A binder for this site on Protein NATD1, from Obtectomera, had to solve two chemical problems at once. The surface, formed by a helix, strands and adjoining loops, mixed hydrophobic side chains that favor burial with glutamates and lysines that favor water or polar partners. The binder was a nanobody, and both chains are numbered sequentially here, without an antibody numbering scheme. Every structure and binding outcome described was computed rather than measured.

Target sequence: MSGMLTRARAFSTEALKVVNNVAKQQFAVSIKGEDAVISYEKKGKGITLIHTNVPQAFQGKGVGKLLAQYAFDHALENRLNVICKCHFLAKFYEDNINKYKVLNVKLELE

Starting nanobody: QVQLVESGGGLVQVGGSLRLSCVVSGSKYISILIGWYRQAPGKRREMVADIFFSGRTNYAGSVKGRFTISRDNAKKTSYLQMNNVKPEDTGVYYCRLNNSDSYWGQGTQVTVSS

Folding the sequences together gives this model.
Amino acid sequence: MSGMLTRARAFSTEALKVVNNVAKQQFAVSIKGEDAVISYEKKGKGITLIHTNVPQAFQGKGVGKLLAQYAFDHALENRLNVICKCHFLAKFYEDNINKYKVLNVKLELE
Amino acid sequence: QVQLVESGGGLVQVGGSLRLSCVVSGSKYISILIGWYRQAPGKRREMVADIFFSGRTNYAGSVKGRFTISRDNAKKTSYLQMNNVKPEDTGVYYCRLNNSDSYWGQGTQVTVSS
Repeated sequence: MSGMLTRARAFSTEALKVVNNVAKQQFAVSIKGEDAVISYEKKGKGITLIHTNVPQAFQGKGVGKLLAQYAFDHALENRLNVICKCHFLAKFYEDNINKYKVLNVKLELE
Repeated sequence: QVQLVESGGGLVQVGGSLRLSCVVSGSKYISILIGWYRQAPGKRREMVADIFFSGRTNYAGSVKGRFTISRDNAKKTSYLQMNNVKPEDTGVYYCRLNNSDSYWGQGTQVTVSS
């Protein structure tokens, strides 16, 4: 079974760490020197999730889902009311409703 | 000051059809989930159907294939099309925004007669 040495390594999100950059109001993960982010605005008990940006090279590889999970987990842990302006994040919430249904989530989509 | 108003209830014969509407007012926001529930006298309020902003739906087994839920996000309205109604469909029908325990409508009565 020696032919396996030529296989390309698959991309994995297991080692990626999302951080809350409070100064920039971003949930961010750094991947090979580029940042994937969710931009937010927090006021009191509220957080507005504004936009998700994943560099094109890393799209379709689970990075956006990792960011979304972190953002909604943050809202859950801190008992924040959520206004969601991003279709991707709204769909993530819908797909994970059983975990996050206690959150007060409102949509302001374009 | 979100308000939910159900309408379209009334008397309908067994096997007939009825269409209910739920209008959400007082908010610029779209609800992620709108649900229809019903309560017969002396029974618990039960889920009938719900619909996500994307159009994905869920139905109680007792109404599957007979009822159709839909929504118009621009009008902030949900519809419940009730076809082939049965006596057990009698009750007060409520809509609910499932992102808060505080947002229920006042209800609309549906009475199925033979």

In the starting model, the nanobody's CDR1 loop lay along the stretch of target around L107, while CDR2 met the helix bearing target E94. Each variant was built from the incumbent, the best design up to that point, and compared with it.

The first variant changed S to R at position 54 in CDR2 and N to T at position 99 in CDR3. The serine had hydrogen-bonded to target E94, while the asparagine had no stable contact. The variant was predicted to bind far worse, and no reliable arrangement of the complex emerged. Arginine might seem a natural partner for glutamate, but it may have been too long here, or repelled by target K91.

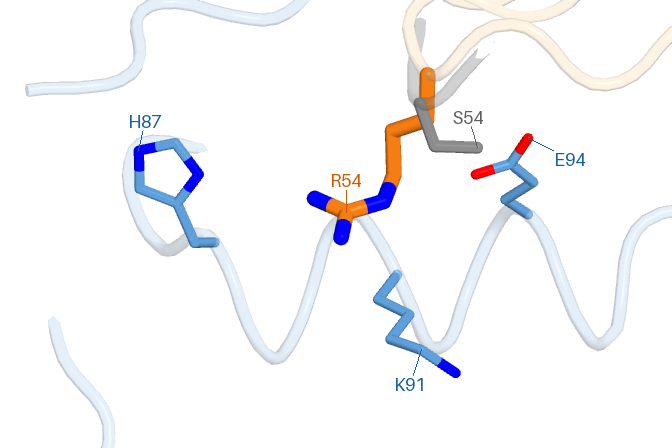
The S to R mutation at position 54 near target H87, K91 and E94, with the old side chain gray, the new one orange and target residues blue. Throughout, dashed lines are the polar contacts of just the one model drawn; the text follows the consensus of the predictions, so the two can differ.

Two CDR1 mutations followed, Y to W at position 29 and I to T at position 30. The tyrosine had rested against target I83, K106, L107 and E108, and the isoleucine had met target L107 through both its side chain and a backbone hydrogen bond. The pair was predicted to be strongly affinity-reducing, leaving the binder's placement uncertain. A larger ring or a more polar neighbor for the leucine could each have disturbed the fit.

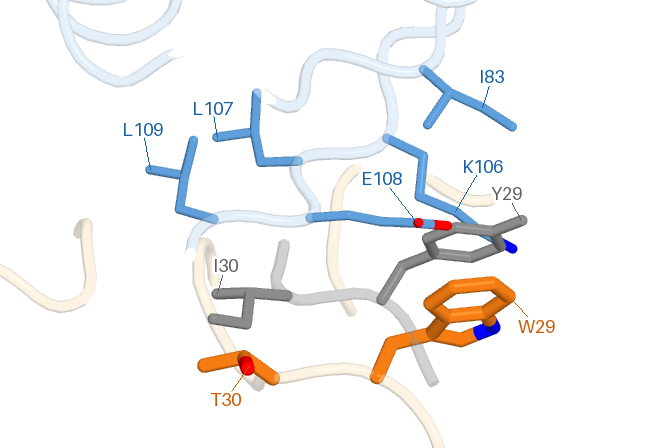
Y to W at position 29 and I to T at position 30, with target I83, K106, L107, E108 and L109.

Next came I to W at position 30 and F to W at position 53. Both original residues had touched target L107, and the CDR2 phenylalanine also reached target A90, K91, E94 and L109. This form was expected to grip much less tightly and could not be docked with confidence. Two bulky indoles may have crowded a surface that was already filled.

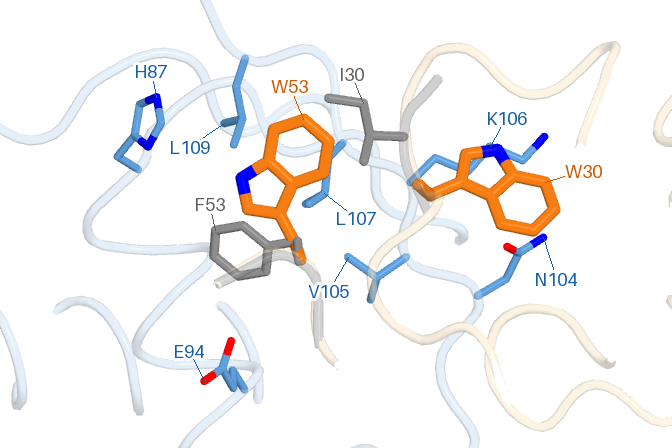
Tryptophans at positions 30 and 53, laid onto the earlier design's pose, near target E94, L107 and L109.

Another variant combined I to D at position 32 in CDR1 with S to F at position 54. The isoleucine had covered target Y93, V105 and L107, and the serine had bonded to target E94. The modelled hold loosened. Aspartate retained contact with target Y93 and L107, while phenylalanine lay against target A90, K91 and E94, with a backbone hydrogen bond to the last. Binder F53 lost target A90 and K91, and binder I30 lost its packing with target L107. The new ring probably displaced its neighbor, and a charge on a hydrophobic patch may have added to the cost.

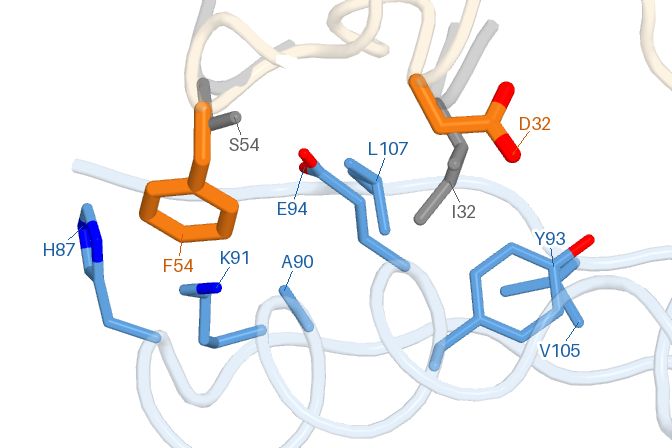
I to D at position 32 and S to F at position 54, with target A90, K91, Y93, E94, V105 and L107.

Y to F at position 29 was then paired with R to Y at position 56. The tyrosine had spanned target I83 and K106 through E108, while the CDR2 arginine had made a salt bridge to target E94 and a hydrogen bond to its backbone. Predicted binding was far worse, with no dependable model of the complex. Losing the charge pair was a plausible cause, though the missing hydroxyl at position 29 could also have mattered.

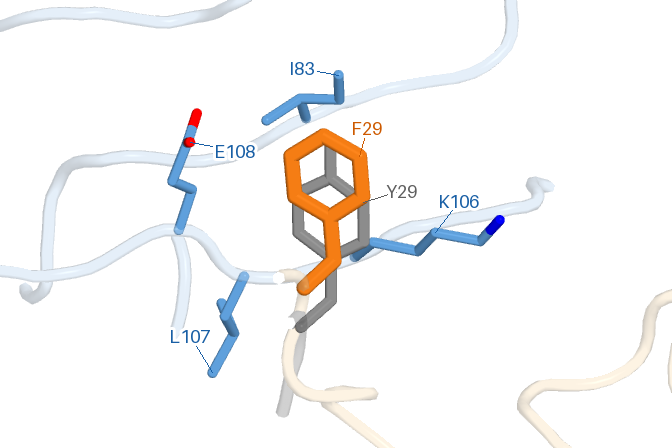
Y to F at position 29, beside target I83, K106, L107 and E108.

The next mutations were I to L at position 30, which adjoined target L107, and S to R at position 54, which bonded to target E94. They were computed to be strongly affinity-reducing, and the binder found no convincing position. Arginine at 54 had now accompanied two large losses, which suggested a poor fit without isolating its effect.

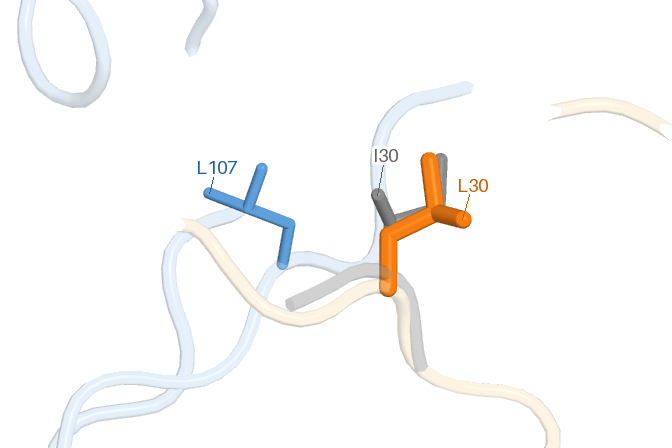
I to L at position 30, beside target L107.

Y to F at position 29 returned, this time with N to G at position 99. The tyrosine had lain over the target's I83 and L107 region, and the asparagine had lacked a consistent partner. The predicted grip was less tight. Phenylalanine kept target I83, K106 and E108 but not L107, and glycine only grazed target N104. Binder I30 also lost its packing with target L107, and binder F53 lost target K91 and E94. Either the absent hydroxyl or a more flexible CDR3 may have altered how the binder sat.

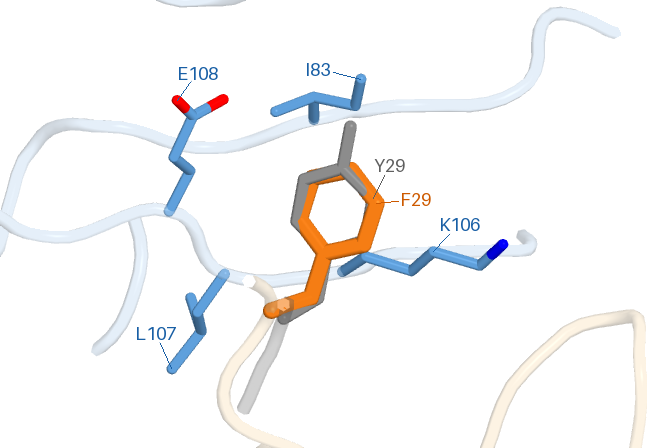
Y to F at position 29, with target I83, K106, L107 and E108.

A further variant made Y to R at position 29 and F to T at position 52. The tyrosine's partners had included target L107 and E108, and the CDR2 phenylalanine had covered target E94 and I97. The computed hold loosened, and the binder moved on the target. Arginine formed a salt bridge with target E108, binder D50 formed another with target K101, and binder I32 reached target A90 and E94. However, threonine missed target I97, positions 29 and 30 no longer nestled against target L107, and binder F53 lost target K91 and L109. Exposed charge pairs apparently did not repay the lost burial.

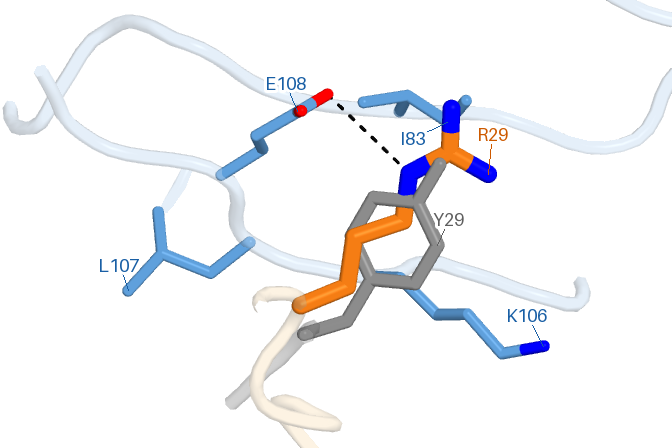
Y to R at position 29, near target I83, K106, L107 and E108.

S to T at position 54 was tested with Y to E at position 103 in CDR3. The serine had bonded to target E94, whereas the tyrosine had made no lasting contact. The variant was predicted to bind better and became the incumbent, carrying both mutations forward. Threonine preserved the hydrogen bond and added close packing with target E94, perhaps through its methyl group. Binder N98 gained a hydrogen bond to target Y93, although binder F53 lost target L109. The new glutamate had no regular partner, so contacts did not explain any contribution it made.

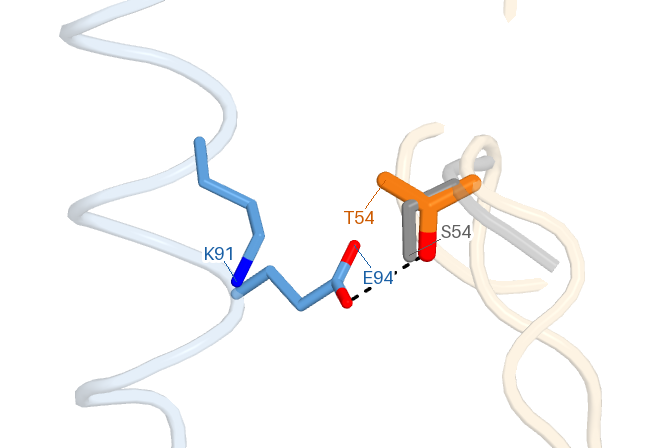
S to T at position 54, beside target K91 and E94.

On this background, F to T at position 53 was combined with N to R at position 99. The phenylalanine had touched target A90, K91 and L107, while the asparagine now brushed target N104, V105 and K106. The prediction was strongly affinity-reducing, without a trustworthy binding geometry. Threonine probably could not bridge helix and strand as the ring had, and arginine may have brought positive charge too near target K106.

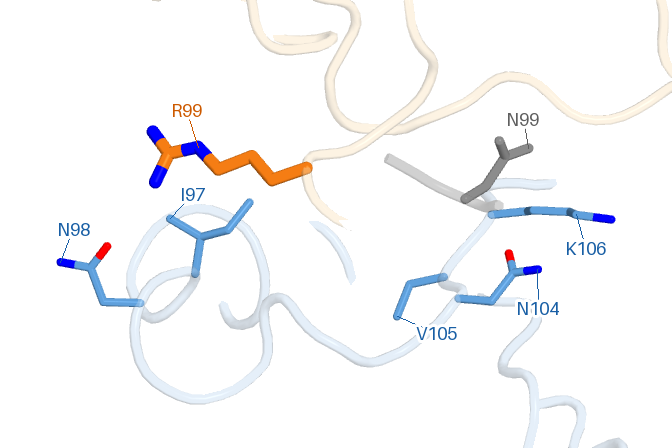
N to R at position 99, laid onto the earlier design's pose, near target I97, N104, V105 and K106.

The following variant carried I to H at position 30 and F to W at position 52. The isoleucine had contacted target L107 and L109, and the phenylalanine target E94 and I97. This form was predicted to grip far less tightly, and its orientation remained unresolved. A polar imidazole may have suited the leucines poorly, or the indole may have been too large beside the helix.

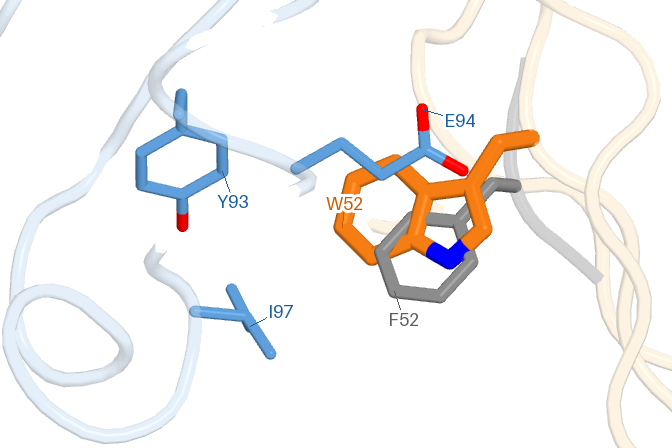
F to W at position 52, near target Y93, E94 and I97.

F to R at position 53 came next, with N to F at position 98 in CDR3. The original ring had lain against target A90, K91 and L107, and the asparagine had hydrogen-bonded to target Y93. The expected hold loosened greatly, and no credible complex was obtained. Likely costs were a positive charge beside target K91 and the loss of the asparagine's hydrogen-bonding amide.

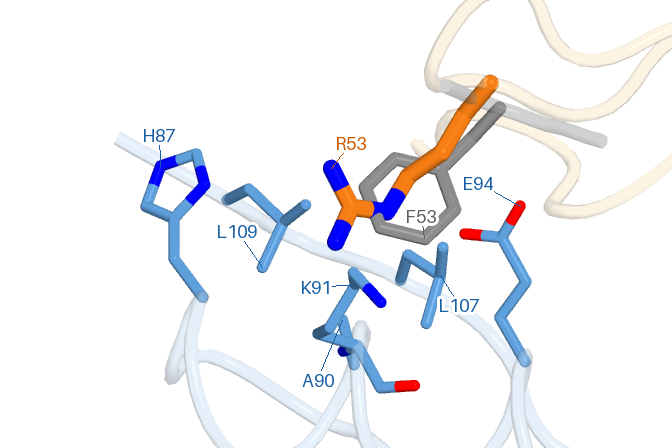
F to R at position 53, with target A90, K91, E94, L107 and L109.

Y to N at position 29 was then joined to N to I at position 99. The tyrosine had covered target I83 and K106 through E108, and the asparagine had skimmed target N104 through K106. The variant was modelled as binding far worse. Position 29 retained only target K106, and the bond from binder N98 to target Y93 disappeared. New contacts joined binder I99 to target K101, binder I32 to target K106 and binder S100 to target V102, but these evidently did not make up for the losses.

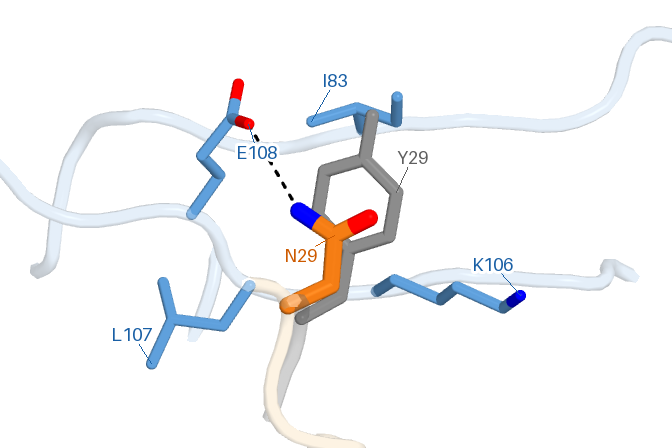
Y to N at position 29, beside target I83, K106, L107 and E108.

Another pair was I to V at position 32 and T to S at position 54. In the incumbent, the isoleucine had touched target A90, Y93 and V105, while the threonine had both bonded to and leaned against target E94. The pair was predicted to be affinity-enhancing, and this variant became the incumbent. Valine met target Y93, E94 and L107, serine kept the hydrogen bond, and binder F53 regained target L109. Each mutation removed one carbon, which may have let the loops settle more closely, although their separate effects were unknown.

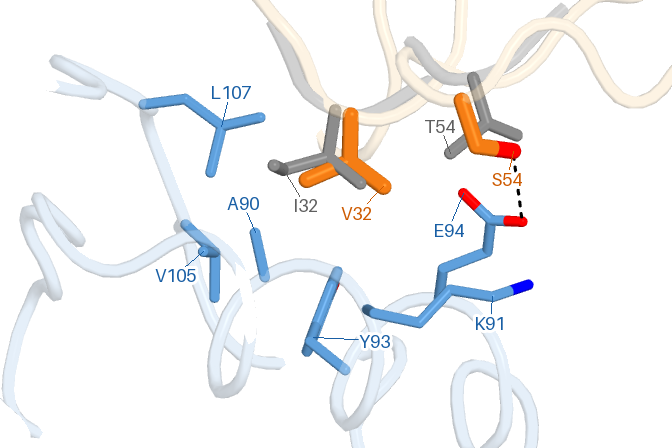
I to V at position 32 and T to S at position 54, with target A90, K91, Y93, E94, V105 and L107.

I to T at position 30 was next combined with S to L at position 31 in CDR1. The isoleucine had been closely engaged with target L107, which the serine only approached. The computed grip was much less tight, and the binder had no well-defined placement. Threonine offered less nonpolar surface, and the added leucine may have lacked room.

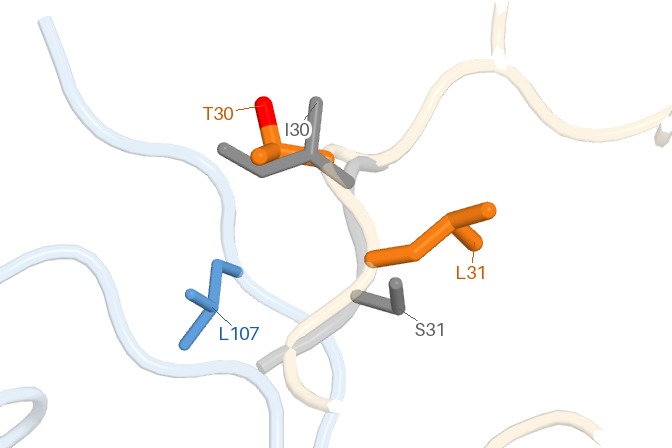
I to T at position 30 and S to L at position 31, beside target L107.

Y to G at position 29 was paired with I to L at position 30. Both original side chains had rested on target L107, with the tyrosine also reaching target I83, K106 and E108. The predicted hold loosened. Glycine made only glancing contacts, and binder F53 lost target K91. Leucine kept the backbone hydrogen bond to target L107 but not the side-chain packing, suggesting that this bond could not stand in for a snug nonpolar fit.

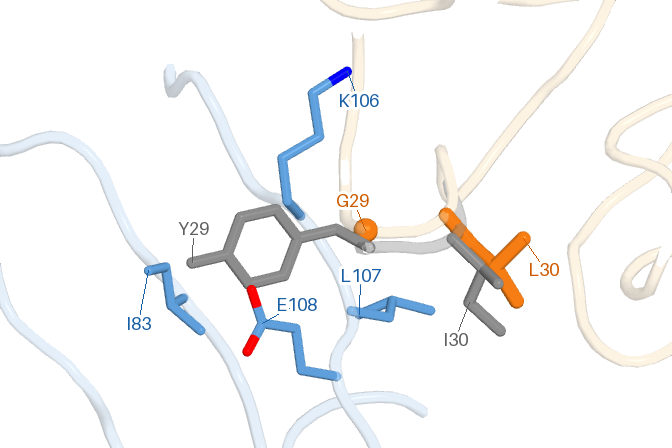
Y to G at position 29 and I to L at position 30, with target I83, K106, L107 and E108.

I to F at position 30 was tried with F to W at position 53. The isoleucine had adjoined target L107, and the phenylalanine had stretched from target A90, K91 and E94 to L107 and L109. The variant was predicted to bind far worse, again without a reliable structure for the complex. Enlarging both residues around the same leucine probably caused crowding.

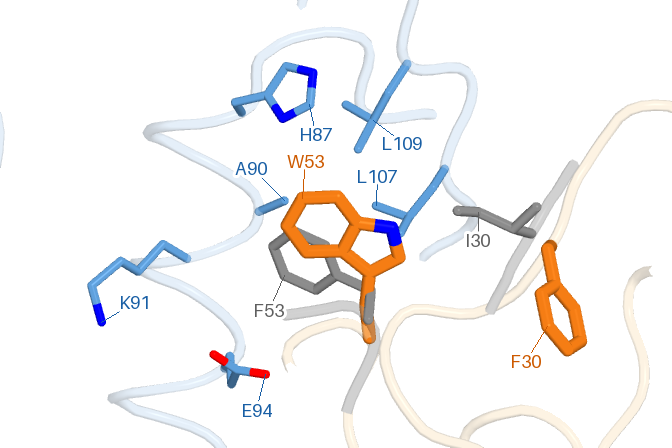
I to F at position 30 and F to W at position 53, near target A90, K91, E94, L107 and L109.

The best design overall was therefore the incumbent carrying I to V at position 32 and Y to E at position 103, with serine restored at position 54. It was predicted to bind far better than the start, with moderate confidence in its modelled interface.

Final nanobody: QVQLVESGGGLVQVGGSLRLSCVVSGSKYISVLIGWYRQAPGKRREMVADIFFSGRTNYAGSVKGRFTISRDNAKKTSYLQMNNVKPEDTGVYYCRLNNSDSEWGQGTQVTVSS

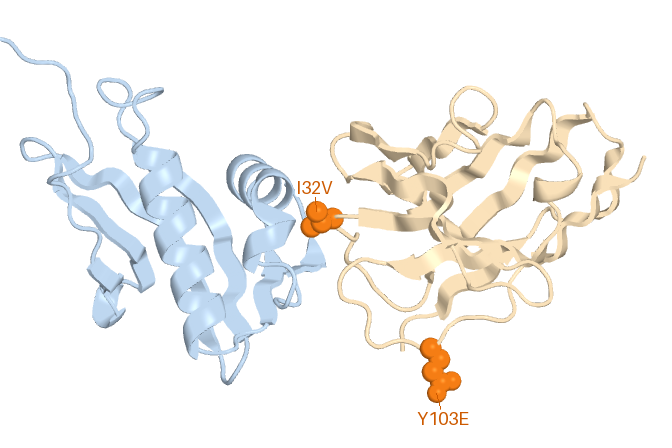
The whole final complex, with the target pale blue, the binder pale orange and side chains that differ from the start shown as orange spheres.

Because mutations always came in pairs, preferences at single positions remained inferences. Around target L107, the predictions favored tyrosine at binder position 29, isoleucine with its backbone hydrogen bond at 30, and a compact hydrophobic residue such as valine at 32. Along the helix they favored phenylalanines at 52 and 53, the first joining binder L33 against target I97 and the second bridging to target L107 and L109. Target E94 was best served by a small hydroxyl side chain at binder position 54 and a salt bridge from binder R56, even though that arginine lay near target K91. Glutamate at binder position 103 belonged to both improved designs, but no direct contact explained its role. The predictions disfavored enlarging the closely fitted residues, replacing the contact rings with small or charged groups, placing bulk at position 54, and trading hydrophobic packing for exposed salt bridges.